Nanobody changes at the interface with Sm protein G

The target was Sm protein G from Bigelowiella natans: MSIKINIPDLKLFMEEEIQIQLKNKLCLKGTLRGFDQFLNIVLEKSSYSKESNYFDILIVRGNSIISVSKL

The starting nanobody, numbered sequentially along its chain, was: EVQLVESGGGLVQAGGSLRLSCAASGRTSSTADMGWFRQAPGKERTFVARISLSGGSTYYADSVKGRFTISRDNAKNTVYLQMNSLKPEDTAIYYCAAYSWAGGLFVPRYWGQGTQVTVSS

This is the structural model for those sequences.
Amino acid sequence: MSIKINIPDLKLFMEEEIQIQLKNKLCLKGTLRGFDQFLNIVLEKSSYSKESNYFDILIVRGNSIISVSKL
Amino acid sequence: EVQLVESGGGLVQAGGSLRLSCAASGRTSSTADMGWFRQAPGKERTFVARISLSGGSTYYADSVKGRFTISRDNAKNTVYLQMNSLKPEDTAIYYCAAYSWAGGLFVPRYWGQGTQVTVSS
Repeated sequence: MSIKINIPDLKLFMEEEIQIQLKNKLCLKGTLRGFDQFLNIVLEKSSYSKESNYFDILIVRGNSIISVSKL
Repeated sequence: EVQLVESGGGLVQAGGSLRLSCAASGRTSSTADMGWFRQAPGKERTFVARISLSGGSTYYADSVKGRFTISRDNAKNTVYLQMNSLKPEDTAIYYCAAYSWAGGLFVPRYWGQGTQVTVSS
């Protein structure tokens, strides 16, 4: 089963902990703090999968994203 | 350029109710959604509720769903948080926030100074 590109209306996920699947096969978790019209995303307290350390603020380029889901 | 002033906080017993108000002034035409956050002692600020510019969409943290209601009166540039069935865990400083698209980014850009809510058991 393949994963389809699925980027929902980000206003529904504002302030929610979300998971982001990236085109480079990495997965990010973090709290959605902002976004723009190109779906660039601002995450707070984000980390890559299997990591316990958090980054305070991370900007994720919209064109690198496969999917966004509520965690 | 946007000023937010919260009011309505206070001391209330568990099970009680409070209504918070947030009056916006200044360049309010640049704002869209408005919302409430809270910060308990020693903890990070967390999301409580948000309402769209039109008032047609509302969003709540799971911990307050069914107990808190956000509303707005755009003629008064004011947003409200009706808090019912209050619990000691709701004790926090409550901050009003105004979301903005300025610079193309949708974020909670403007913040008030906060109003204290204390719920005693």

All structures and binding outcomes here were predicted by computation, and none was measured in an experiment.

The first candidate carried Y59D in CDR2, which was predicted to reduce affinity. The binder's Y59 had rested against the target's L12, and with aspartate there the nanobody could not be placed reliably. A short, charged side chain was probably a poor partner for a leucine that had been covered by a ring. The starting design was kept.

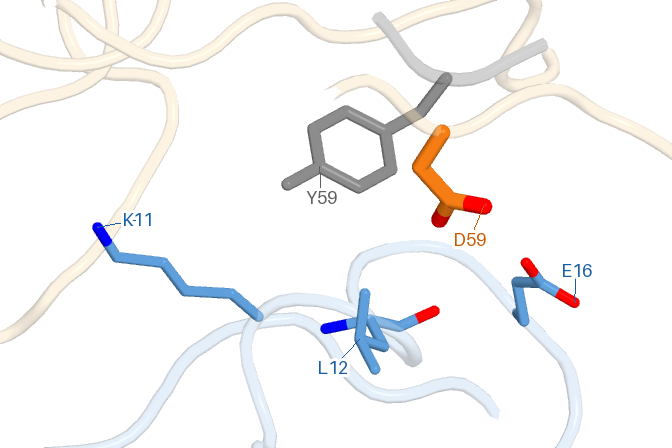
Y59D near target K11, L12 and E16, with the old side chain in gray, the new one in orange and target residues in blue. Throughout, dashed lines are the polar contacts of just the one model drawn; some don't hold up in repeat predictions, and the text doesn't count them.

Combining G104E, L105Y and F106T in CDR3 gave a predicted loss of affinity. The binder's L105 had lain against target F35, D36 and V42, while F106 had contacted target K11, M14 and F35 and made a backbone-to-backbone hydrogen bond with F35. No dependable complex emerged. Losing the ring at 106 or bringing a carboxylate near target D36 could have contributed, and the changes were dropped.

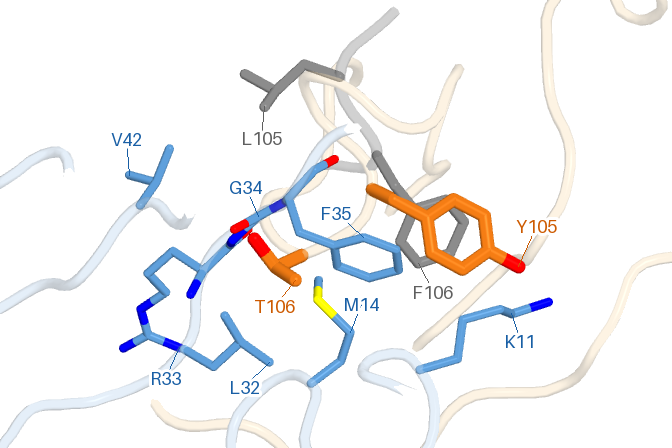
F106T and L105Y laid onto the earlier design's pose, beside target K11, M14, F35 and V42.

Next F106Y was made alone, and the outcome for predicted binding was a large improvement. Tyrosine kept the same contacts with target K11, M14 and F35, including the backbone hydrogen bond, and the binder's W101 gained a contact with target D36. The added hydroxyl had no evident partner, so the contacts did not fully explain the size of the gain. This became the best design so far.

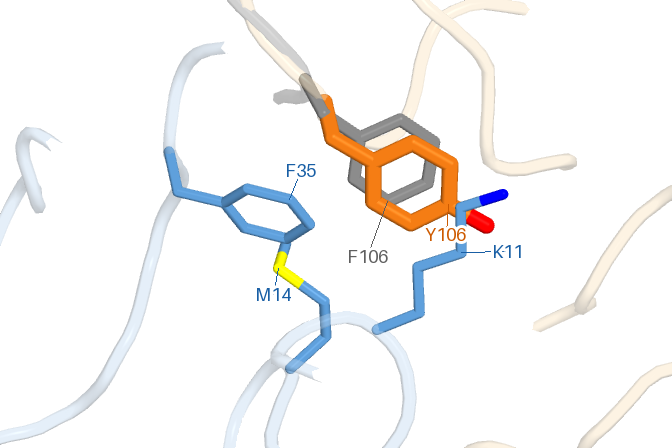
F106Y with target K11, M14 and F35.

With G104H, L105E and Y106E, computed binding was greatly weakened relative to the best design so far. The binder's L105 had touched target F35 and D36, and Y106 had covered target M14 and F35. Glutamates would put negative charge on that largely nonpolar patch and beside an aspartate, which may be why no clear binding mode was found.

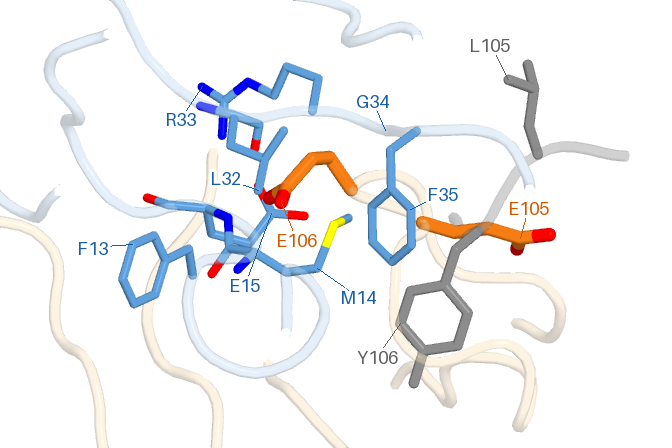
Y106E and L105E laid onto the earlier design's pose, near target M14, E15, R33 and F35.

Relative to the F106Y design, R50F, G104M and L105Y sharply weakened the modelled association. In CDR2, R50 had leaned on target M14, while in CDR3, G104 had only grazed target F35, D36 and Q37. The candidate's placement was uncertain even though Y106 was intact. Crowding in the loop and loss of the arginine were both plausible causes.

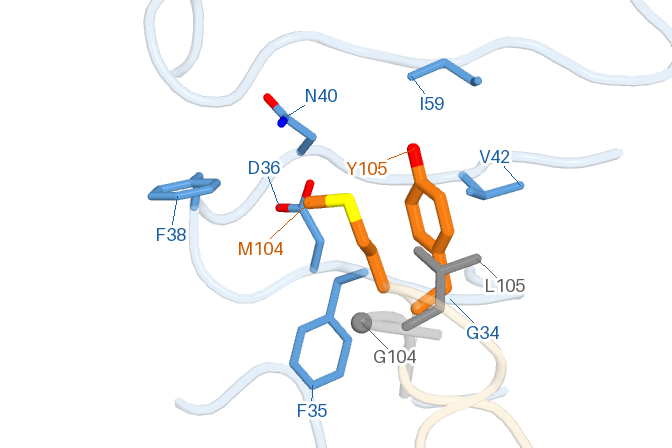
L105Y and G104M with target F35, D36, N40 and V42.

The candidate with T31I, L105F and P108A was predicted to enhance affinity. Phenylalanine at 105 kept the leucine's contacts with target F35 and D36 and also reached N40 and V42. In CDR1, position 31 had no stable contact before or after, and A108 in CDR3 merely brushed target E15 and R33, where proline had brushed E15. The broader ring at 105 seemed the likeliest contributor, although it was not tested alone. All three changes were carried forward.

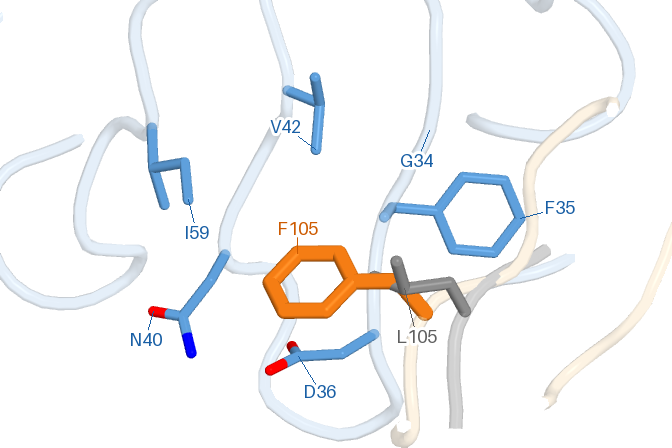
L105F among target F35, D36, N40 and V42.

On that background, G104S gave a predicted loss of affinity and was dropped. Serine skimmed target F35, D36 and Q37 just as glycine had, so the contacts offered no explanation. Possibly the loop needed a backbone conformation that glycine adopts more easily.

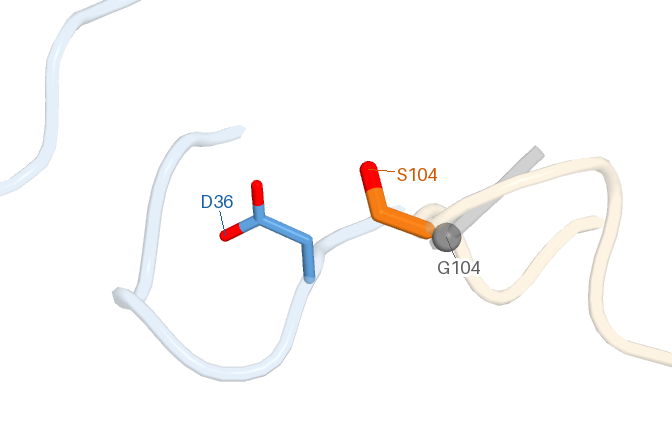
G104S beside target D36.

When D33S, F105G and Y106H were made together, the outcome for predicted binding was a steep decline. The binder's D33 in CDR1 had formed a salt bridge with target K11, which serine cannot do. Glycine removed the ring spanning target F35, D36, N40 and V42, and histidine offered target M14 a smaller, more polar ring. No trustworthy complex resulted, and any of these losses could have mattered.

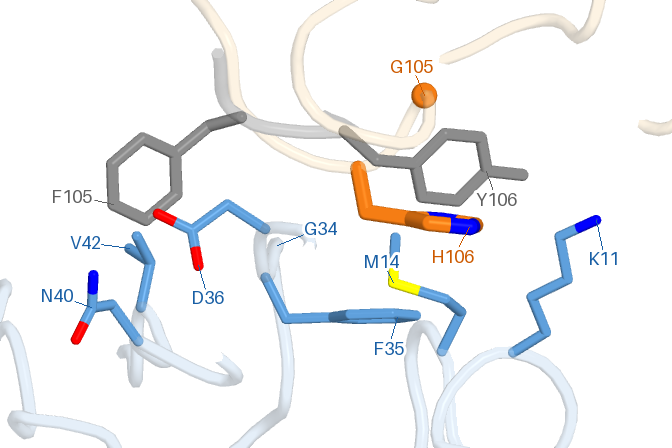
Y106H and F105G with target K11, M14, F35, D36 and V42.

With R109H in CDR3, computed binding was about unchanged from the best design so far. Neither side chain held a steady contact with the target. The binder's R50 gained hydrogen bonds to the backbone of target L12 and M14, but these brought no clear benefit, and R109 was retained.

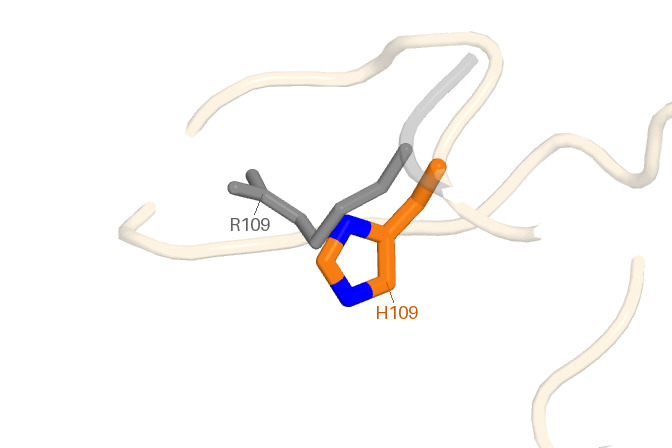
R109H, with no target residue close enough to be drawn.

Relative to the best design so far, Y106L greatly weakened the modelled association. Tyrosine had lain across target K11, M14 and F35, whereas the leucine candidate had no well-defined position on the target. Because this change came alone, it suggested that hydrophobicity was insufficient here. A broad aromatic face probably fitted the methionine, the phenylalanine and the lysine's aliphatic stem better than a branched side chain could.

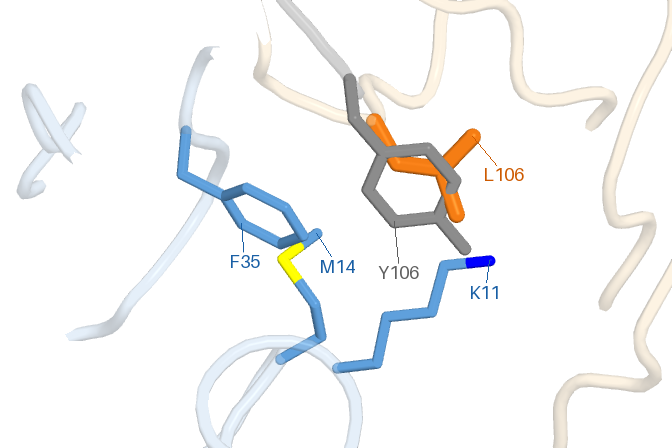
Y106L laid onto the earlier design's pose, with target K11, M14 and F35.

The candidate with R50G, Y99G and Y106R was predicted to reduce affinity severely. The binder's R50 had hydrogen-bonded to the backbone of target K11, Y99 in CDR3 had hydrogen-bonded to target E15, and both had joined Y106 around target M14. The new complex was poorly defined, probably because the methionine lost its enclosure, and perhaps also because R106 brought positive charge near target K11.

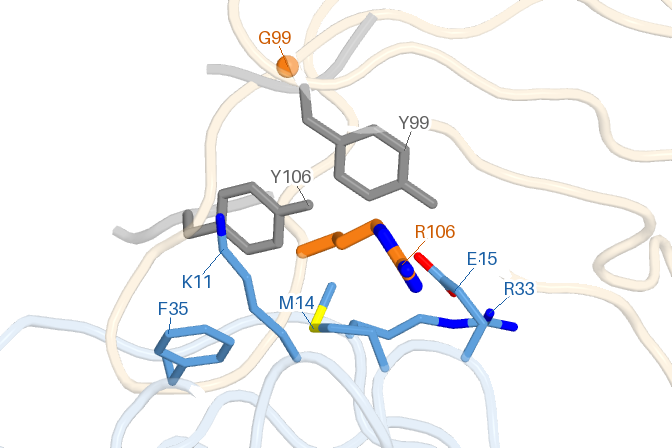
Y106R and Y99G laid onto the earlier design's pose, near target K11, M14, E15 and F35.

At the same positions, R50D, Y99I and Y106L gave a large predicted loss of affinity. Again the binder could not be placed with confidence. Aspartate could not donate the arginine's hydrogen bond to the target backbone, and isoleucine had no hydroxyl for target E15. Since Y106L had been very damaging alone, the cost of the other two changes remained unknown.

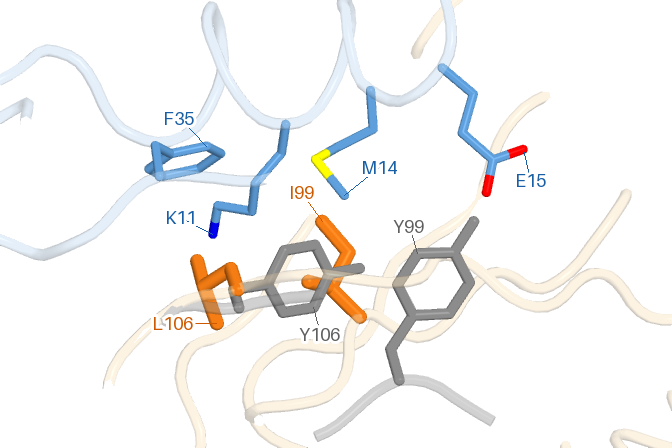
Y106L and Y99I with target K11, M14, E15 and F35.

Then Y59F, F105W and V107L were made, and the outcome for predicted binding was an improvement. F59 still rested on target L12, so that contact did not need the hydroxyl. W105 met the same target residues as phenylalanine, F35, D36, N40 and V42, with a larger ring system. L107 in CDR3 added a light touch on target M14 to those on R33 and G34. Elsewhere, the binder's R50 gained hydrogen bonds to the backbone of target L12 and M14, and W101 reached target I7. Fuller packing was a reasonable explanation, though no single change could be credited. This became the best design so far.

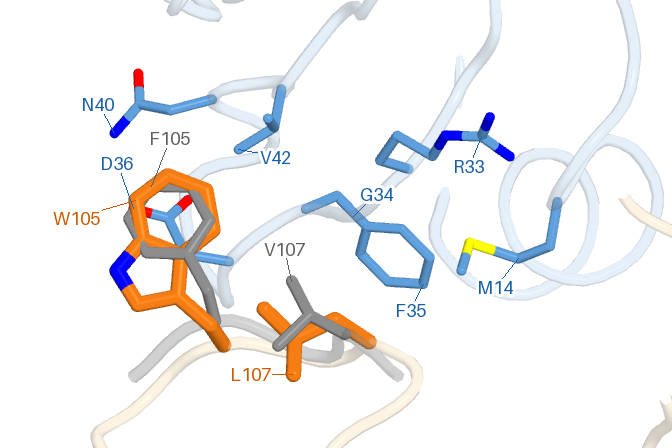
F105W and V107L with target M14, R33, F35, D36, N40 and V42.

With F59Q, W101G and Y106D, computed binding was far weaker than in that design. Each change removed a ring: F59 from target L12, W101 in CDR3 from target I7, F35 and D36, and Y106 from target K11, M14 and F35. No convincing arrangement was found, consistent with leaving much of the target's nonpolar surface uncovered.

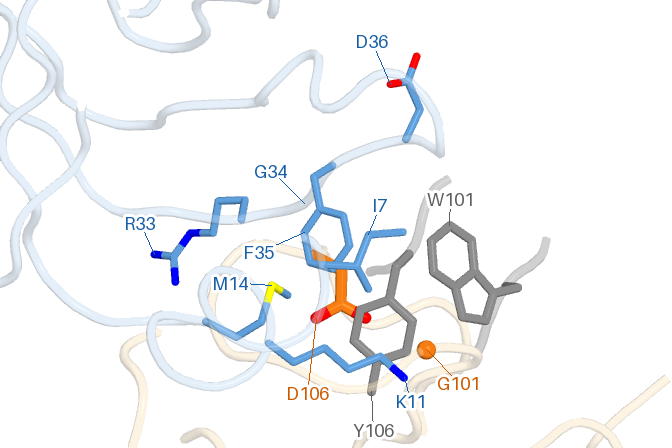
Y106D and W101G laid onto the earlier design's pose, near target I7, K11, M14, F35 and D36.

Relative to the best design so far, Y99F, W101F and Y106E markedly weakened the modelled association. The binder lost the hydroxyl suited to target E15, presented a smaller ring to target I7, F35 and D36, and carried a charge where Y106 had covered target M14. Its placement was unreliable. Given the sensitivity of position 106, the result said little about the two milder changes.

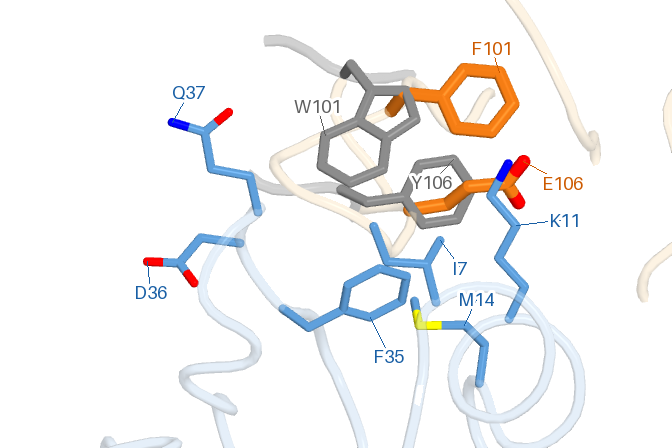
Y106E and W101F laid onto the earlier design's pose, beside target I7, K11, M14, F35 and D36.

Combining Y99W, Y106M and L107Y gave a large predicted loss of affinity. M106 kept target K11 and F35, along with the backbone hydrogen bond, but lost M14. W99 stayed on target M14 but lost E15, and Y107 only grazed target R33 and G34. The binder's R50 also lost its hydrogen bonds to the backbone of target L12 and M14. Together these pointed to a looser fit around target M14 and E15.

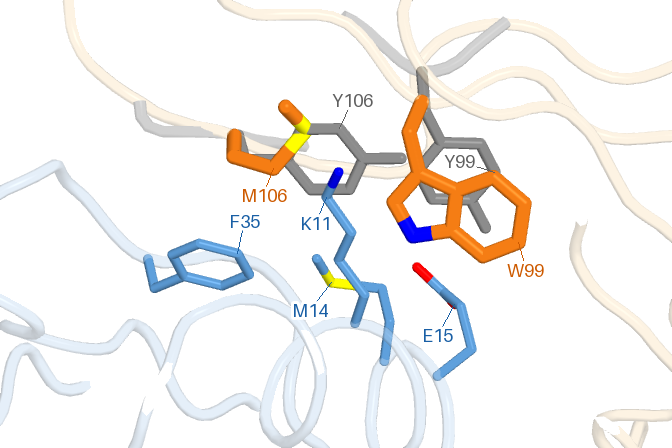
Y106M and Y99W with target K11, M14, E15 and F35.

When F59Y, Y106V and L107T were made, the outcome for predicted binding was a large decline. Y59 kept its contact with target L12, and T107 gained a hydrogen bond to the backbone of target R33. V106 still touched and hydrogen-bonded to target F35, but no longer reached K11 or M14. The binder's W101 also lost target F35 and D36, and R50 lost its bond to target L12. Backbone pairing apparently could not make up for the missing side-chain packing.

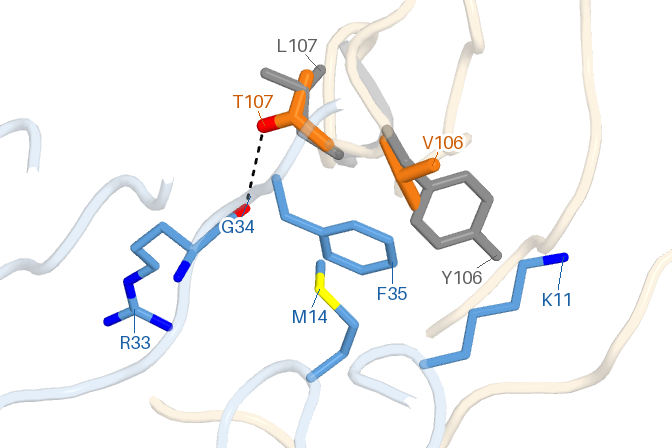
Y106V and L107T with target K11, M14, R33, G34 and F35.

The best design overall came from the Y59F, F105W and V107L candidate, which also inherited T31I, F106Y and P108A. It was predicted to bind far better than the starting nanobody, with moderate confidence in the modelled interface. Its sequence was: EVQLVESGGGLVQAGGSLRLSCAASGRTSSIADMGWFRQAPGKERTFVARISLSGGSTFYADSVKGRFTISRDNAKNTVYLQMNSLKPEDTAIYYCAAYSWAGGWYLARYWGQGTQVTVSS

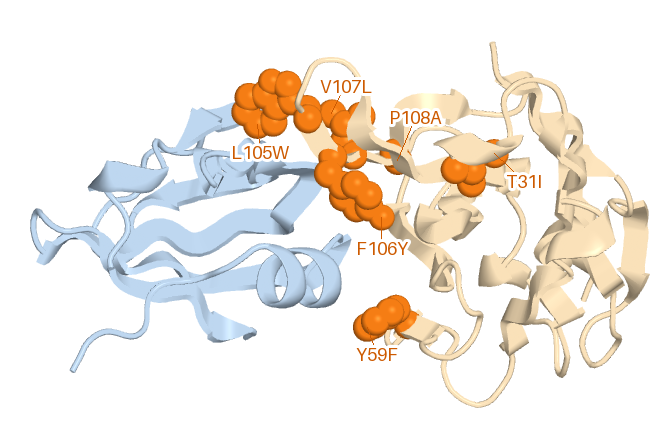
The whole final complex, with the target in pale blue, the binder in pale orange and side chains that differ from the start as orange spheres.

The predictions favored an aromatic CDR3 covering the target's M14 and F35. The clearest preference was at binder position 106, where tyrosine did far better than phenylalanine and leucine far worse than tyrosine. Beside it, the favored design had a large ring at 105 reaching target N40 and V42, W101 over target I7, F35 and D36, and glycine at 104. Around target M14 it used Y99, hydrogen-bonded to target E15, and R50, hydrogen-bonded to the target backbone, with a ring at 59 on target L12. The evidence for positions 50, 99, 101 and 105 came only from contacts and combined changes. Framework F37 and F47 against target E15, and the salt bridge from E44 to target K45, were present but never varied.

The predictions argued against aspartate at 59, against even a small serine at 104, and against combinations that traded the contacting rings for small or charged residues. Above all they disfavored giving up the six-membered ring at 106, since every candidate without it was predicted to bind more weakly.